# Editing a nanobody against an ABM domain protein

The target is an ABM domain-containing protein from Campylobacterota, and the sequence used may be one domain of it. The binding site is mostly helical, with contributions from neighbouring loops and a strand.

Target sequence: MVYCIAEFKAKKGKEDELFNILKALETSTHEENGCIQYKVMRKIESPFAEGEHYGIVFNEIWESKEIFETHCQMPYIVQFFQQQCLDKSGLVEKWNVNLFE

Starting nanobody (VHH): QVQLVESGGGLVQPGRSLRLSCAASGYTFGIFLMAWYRQAPGKQRELVASIFYFGFTKYADSVKGRFTISRDNGKNTVYLQMNSLKPEDTAVYYCNVNYSGYWGQGTQVTVSS

Folding the sequences together gives this model.
């Protein structure tokens, strides 16, 4: 099993819109073979939080690294990254994707 | 308008190498996913290899260890180094970006004695 934390920071004033776009990815992703968990979440206040955070996180669990890599190549995932992360008109300011075991 | 121009194919003997290139034009920004496909006569087009903007790659099982995909993000160009070629690799090779509906003419690779 591999665990993924994918962090997204929205451009100013765009967090709600970005969250809804990310939320819409859950349905198709849940149908993928080997997807155990795929849930978008927003940061809330925490008495122990320090430092910079991006505000939106996908908490993901996949059966294997190979299955996670297959997910990254799904058309709707590729389209999201192109349109929102790479295109200058996109809603994402920063992103970071980390895997854990 | 998006255009894809494949090159580098040819006729070679088994065990030899070829290097394919594909230039993607019509983009004013980076391309997230670039890929090589191939289509042998009478078969469906199949994915050979893909590469993300950040360099992560995936290969079809039939080409692992023999083919290497790479890219030049500054030129929006993808390459396929094909080593230890087999007759089974004979096909027209196409590049694609972001699972688009745009295809070039492809480049023929023929591996024969």
């Amino acid at each position: 099993m591999v665990y993924c934390i994918a962090e997204f920071k929205a451009k100013k004033g765009k967090e709600d819109e970005l969250f809804n776009i990310l939320k819409a990815l859950e349905t198709s992703t849940h149908e993928e073979n080997g997807c155990i968990q795929y849930k978008v979440m927003r940061k809330i206040e925490s008495p122990f939080a320090e430092g910079e955070h991006y505000g939106i996180v996908f908490n993901e669990i996949w059966e294997s690294k190979e299955i996670f890599e297959t997910h990254c190549q799904m058309p709707y995932i590729v389209q999201f990254f192109q349109q929102q992360c790479l295109d200058k008109s996109g809603l994402v300011e920063k992103w970071n994707v980390n895997l854990f075991e | 308008q998006v255009q894809l121009v494949e090159s580098g194919g040819g006729l070679v003997q088994p065990g030899r190498s070829l290097r394919l290139s594909c230039a993607a034009s019509g983009y004013t920004f980076g391309i997230f996913l670039m890929a090589w496909y191939r289509q042998a006569p009478g078969k469906q087009r199949e994915l050979v290899a893909s590469i993300f903007y950040f360099g992560f790659t995936k290969y079809a099982d039939s080409v692992k260890g023999r083919f290497t995909i790479s890219r030049d993000n500054g030129k929006n160009t993808v390459y396929l180094q094909m080593n230890s070629l087999k007759p089974e690799d004979t096909a027209v090779y196409y590049c694609n970006v972001n699972y688009s509906g745009y295809w070039g003419q492809g480049t023929q690779v023929t591996v024969s004695s």

All structures and binding outcomes described here came from computation, and none was measured. Residues are numbered sequentially along each chain, not by an antibody scheme. Each edit was made on the best design so far, called the parent, and judged against it.

## CDR1 beside target Q82

In trial 1, F32Y was predicted to destabilize the complex. In the parent, binder F32 lay against target V78, F81, Q82 and L86, and its backbone hydrogen-bonded to Q82. The tyrosine variant could not be placed reliably. Its added hydroxyl may have been costly to bury in this largely nonpolar patch.

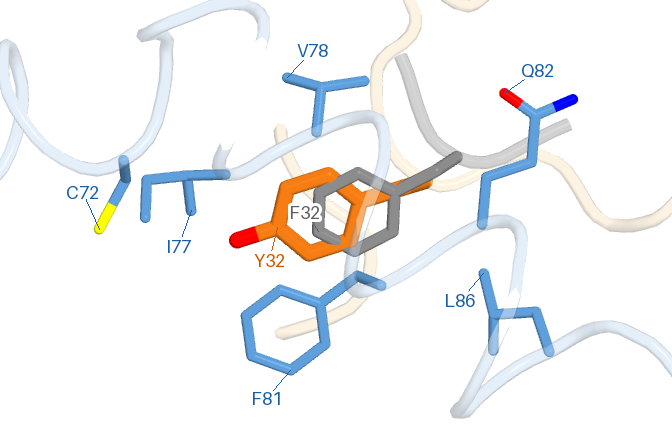
F32Y near target V78, F81, Q82 and L86, with the old side chain in gray, the new one in orange and target residues in blue. In every panel, a dashed line is a polar contact in that particular model; a bond that most other predictions lack is treated as absent in the text.

Trial 2, G30Y, was predicted to destabilize the complex as well. Binder G30 had made a backbone hydrogen bond to target Q82, and no dependable binding pose emerged with tyrosine. A bulky, rigid ring may have been hard to fit at this point in the loop.

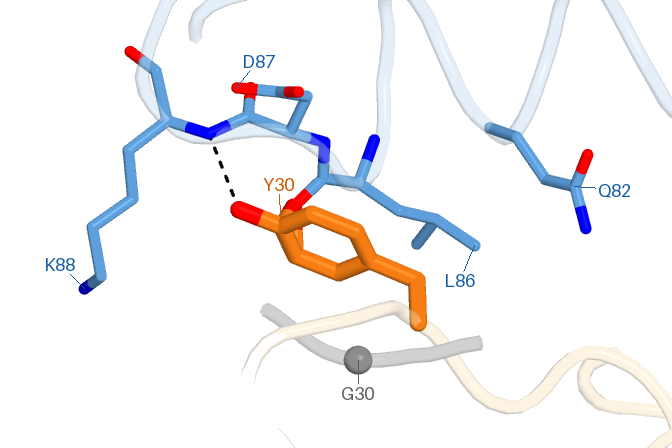
G30Y with target Q82, L86, D87 and K88.

G30M, in trial 3, left predicted stability about the same. Methionine preserved the backbone bond to target Q82 and added no contact. Glycine was apparently not essential, but the parent was kept.

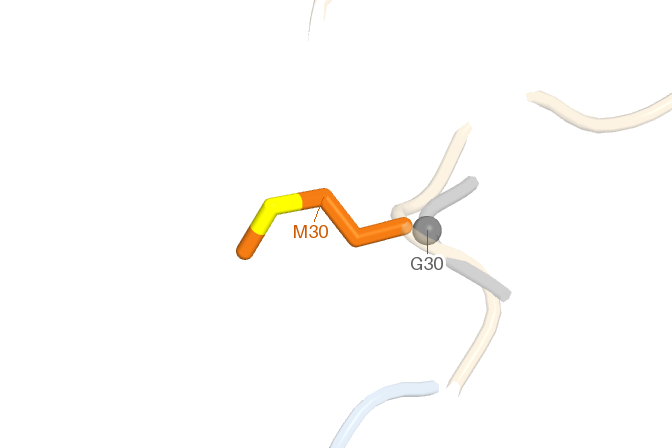
G30M, with no target residue near enough to be drawn.

In trial 4, G30R made no appreciable difference to the predicted stability. Arginine kept the backbone bond to target Q82 and also reached L86. That extra contact brought no evident benefit, so the edit was not carried forward.

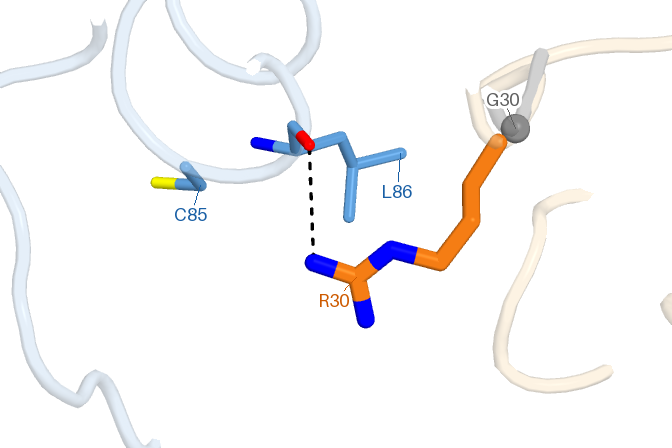
G30R beside target C85 and L86.

Trial 5 introduced F32E, which was predicted to destabilize the complex. A carboxylate replaced the ring that had rested on target V78, F81 and L86, and the variant had no trustworthy pose. Together with F32Y, this suggested that the patch preferred a wholly nonpolar side chain.

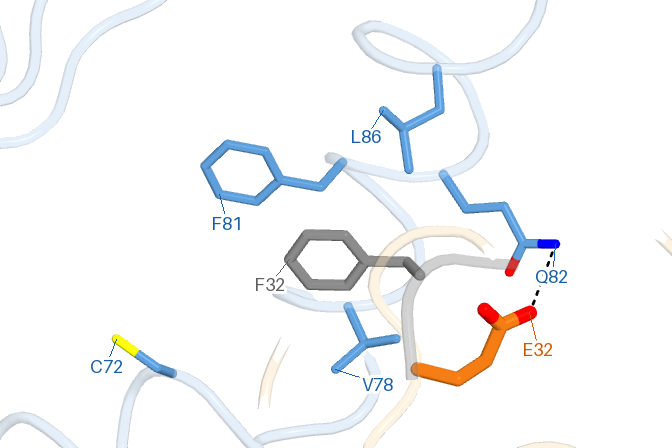
F32E among target V78, F81, Q82 and L86.

## CDR3 and CDR2 along the helical surface

The N98D edit of trial 6 was predicted to destabilize the complex. Binder N98, in CDR3, had touched target V78 and Q82 and hydrogen-bonded to Q82. Aspartate is similar in shape but is charged and lacks the amide's hydrogen-bond donor. Either difference could have mattered, though the variant's pose was too uncertain to tell.

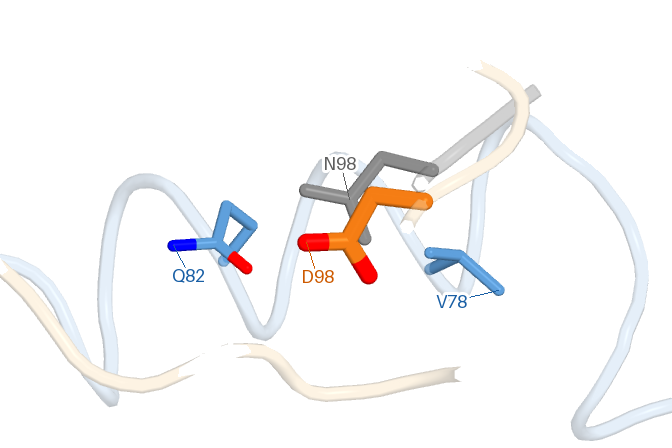
N98D next to target V78 and Q82.

In trial 7, F52S was computed to destabilize the complex. Binder F52, in CDR2, had leaned on target C72 and Q73, and the serine variant gave no reliable arrangement. Serine was perhaps too short to replace what the ring supplied.

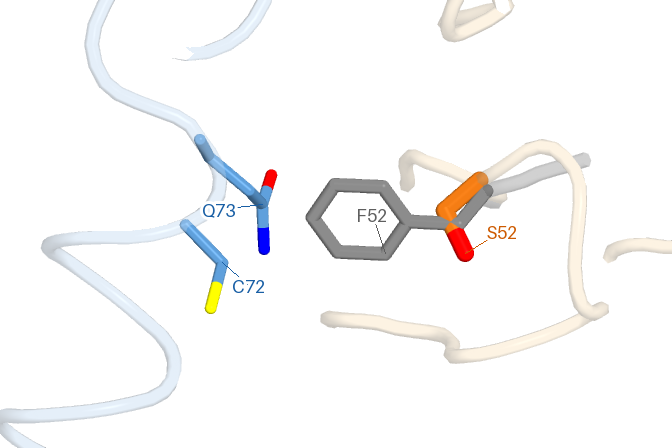
F52S laid onto the parent's pose, with target C72 and Q73.

## CDR1 and the target loop at D87

Trial 8, F29S, was predicted to stabilize the complex greatly. Binder F29 had pressed its ring against target D87, whereas serine formed a hydrogen bond with that residue. A small hydroxyl group probably suited the charged carboxylate better than a hydrophobic ring did. The F29S design became the parent.

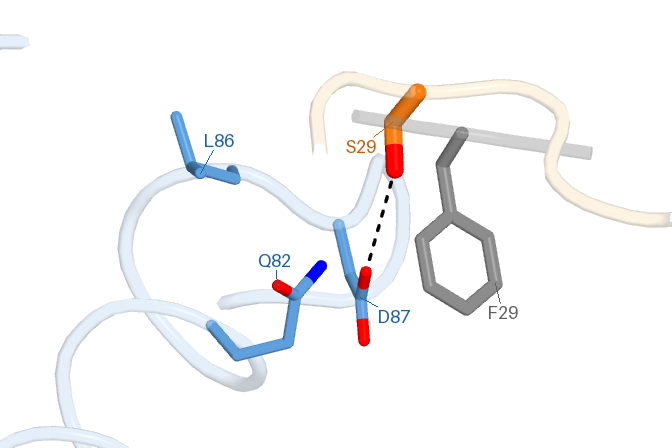
F29S with target Q82, L86 and D87.

On this parent, G30F in trial 9 was predicted to destabilize the complex severely. The variant could not be positioned with confidence, leaving the fate of the backbone bond to target Q82 unknown. Both aromatic residues tried here had fared poorly while flexible methionine and arginine were tolerated, which pointed to ring shape more than size alone.

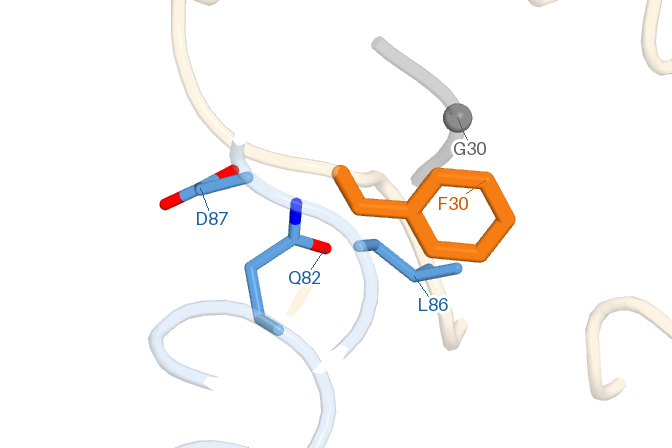
G30F laid onto the parent's pose, with target Q82, L86 and D87.

## The surface from target E69 to L86

Trial 10 repeated N98D, now alongside F29S, and it was predicted to destabilize the complex strongly. Aspartate still touched target V78 and Q82 but made no hydrogen bond to Q82. Elsewhere, binder S29 lost its bond to target D87, binder F32 its packing against Q82, and binder Y53 its contact with L86. A small chemical change in CDR3 thus seemed to disturb the other loops too.

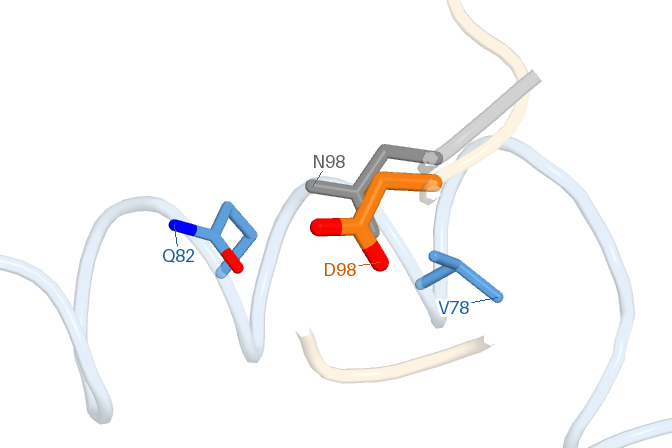
N98D in the F29S design, beside target V78 and Q82.

F56Y, in trial 11, brought a large predicted destabilization. Binder F56, in CDR2, had rested against target E69. A hydroxyl might look like a good partner for glutamate, yet the variant had no credible pose, and the contacts did not explain the size of the loss.

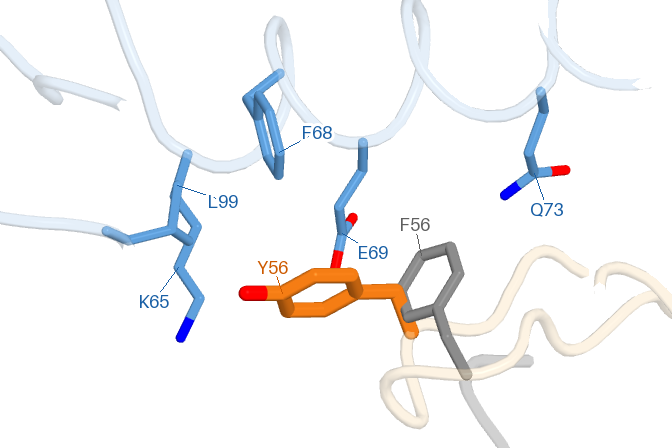
F56Y near target K65, F68, E69 and Q73.

In trial 12, F56R was likewise predicted to destabilize the complex sharply. Arginine could in principle have replaced the ring's contact on target E69 with a salt bridge, but no reliable pose supported that idea. Since both more polar replacements did badly, the position probably favored a plain hydrophobic ring.

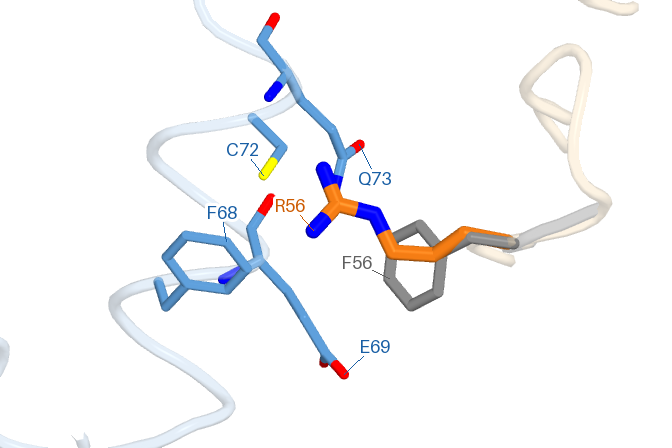
F56R laid onto the parent's pose, with target F68, E69, C72 and Q73.

Trial 13 tested N98L, which was predicted to destabilize the complex. Leucine lost the hydrogen bond to target Q82 and only grazed Q73 and V78. Binder L33 gained a contact with target Q73, but this apparently did not make up for the missing amide.

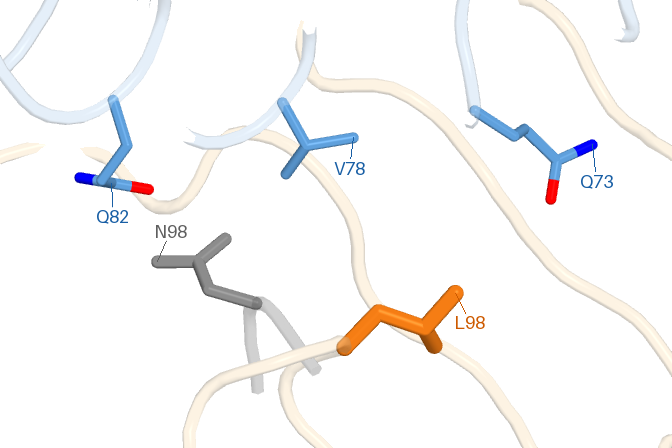
N98L with target Q73, V78 and Q82.

With I31D in trial 14, the complex was predicted to be greatly destabilized. Both the old and new CDR1 residues merely brushed target Q82 and L86. Binder S29 gained a hydrogen bond to the backbone of target L86, while binder F32 stopped packing against Q82. These shifts did not readily explain so large an effect, although the new charge may have unsettled the loop.

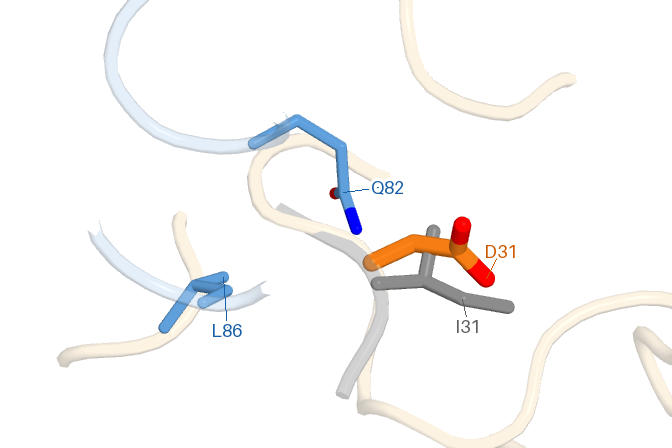
I31D beside target Q82 and L86.

I31F, in trial 15, was predicted to be roughly neutral, and the parent stayed. Like isoleucine, phenylalanine made only glancing contact with target Q82 and L86. The position seemed to accept another hydrophobic residue without profiting from it.

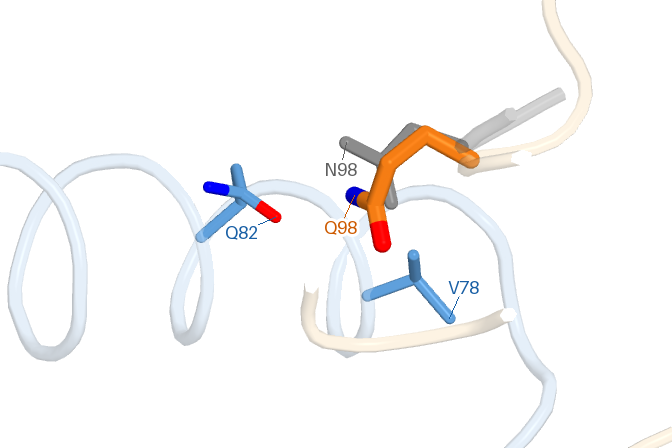
I31F beside target Q82 and L86.

In trial 16, N98Q left the modelled stability essentially unchanged and was not adopted. Glutamine no longer lay against target V78, but it still touched Q82 and hydrogen-bonded to it. Keeping a neutral amide appeared to matter more than its exact reach.

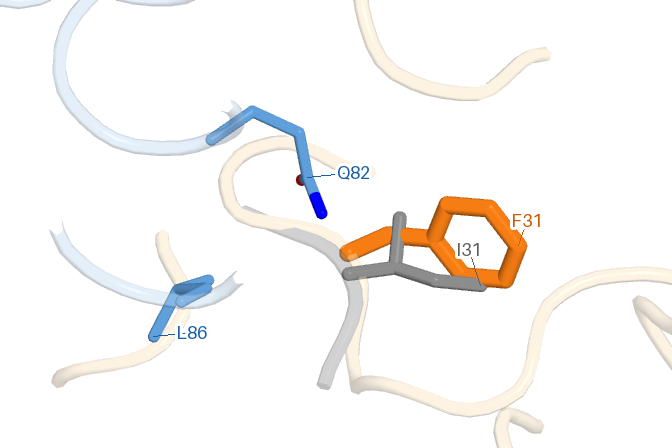
N98Q with target V78 and Q82.

Trial 17, F52N, was predicted to stabilize the complex by a wide margin. Where phenylalanine had simply rested on target C72 and Q73, asparagine hydrogen-bonded to the C72 backbone and stayed against Q73. Binder F56 gained contacts with target F68 and C72, and binder L33 with Q73. Packing was lost between binder F32 and target Q82, and between binder Y99 and target Q73.

The amide plausibly satisfied a backbone group while letting its neighbours settle closer. Serine may have been too short to do this, although it was tried on an earlier parent. F52N was carried forward with F29S.

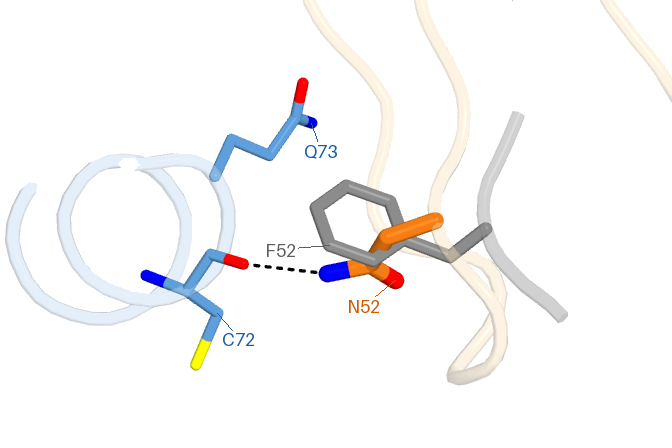
F52N next to target C72 and Q73.

In trial 18, N98T was predicted to destabilize the complex. Threonine kept the contacts with target V78 and Q82, including a hydrogen bond to Q82, and added a bond from its backbone to target Q79. Binder F32 also regained its packing against Q82. The contacts did not account for the result, a reminder that a busier interface need not be a more stable one.

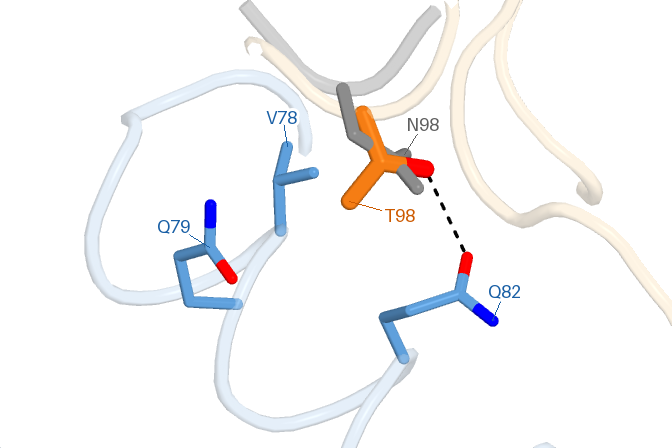
N98T with target V78, Q79 and Q82.

## The interface as a whole

The best design was F29S+F52N. It was predicted to form a far more stable complex than the starting nanobody, and its interface was modelled with confidence.

Final sequence: QVQLVESGGGLVQPGRSLRLSCAASGYTSGIFLMAWYRQAPGKQRELVASINYFGFTKYADSVKGRFTISRDNGKNTVYLQMNSLKPEDTAVYYCNVNYSGYWGQGTQVTVSS

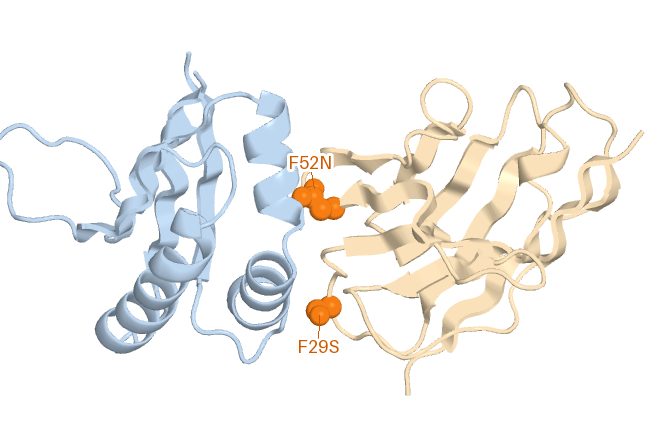
The whole final complex, with the target in pale blue, the binder in pale orange and the side chains changed by F29S+F52N as orange spheres.

The predictions favored a binder that combined compact polar residues with hydrophobic rings. The preferred polar residues were serine at binder position 29, bonding to target D87, and asparagine at 52, bonding to the target C72 backbone. Position 98 did best with a neutral amide, asparagine or glutamine, facing target Q82. Phenylalanine was favored at binder position 32, against target V78, F81 and L86, and at 56, against target F68, E69 and C72. Binder L33, S50, Y53, F54 and Y99 also supported the modelled interface, but they were never varied, so their preferences remained unknown.

The predictions argued against aromatic rings at binder position 30, whose backbone bonded to target Q82, and against aspartate at 31. They also disfavored tyrosine or glutamate at 32, serine at 52, tyrosine or arginine at 56, and aspartate, leucine or threonine at 98. Exchanging a ring for a polar side chain was favored only where the new group found a hydrogen-bond partner within reach.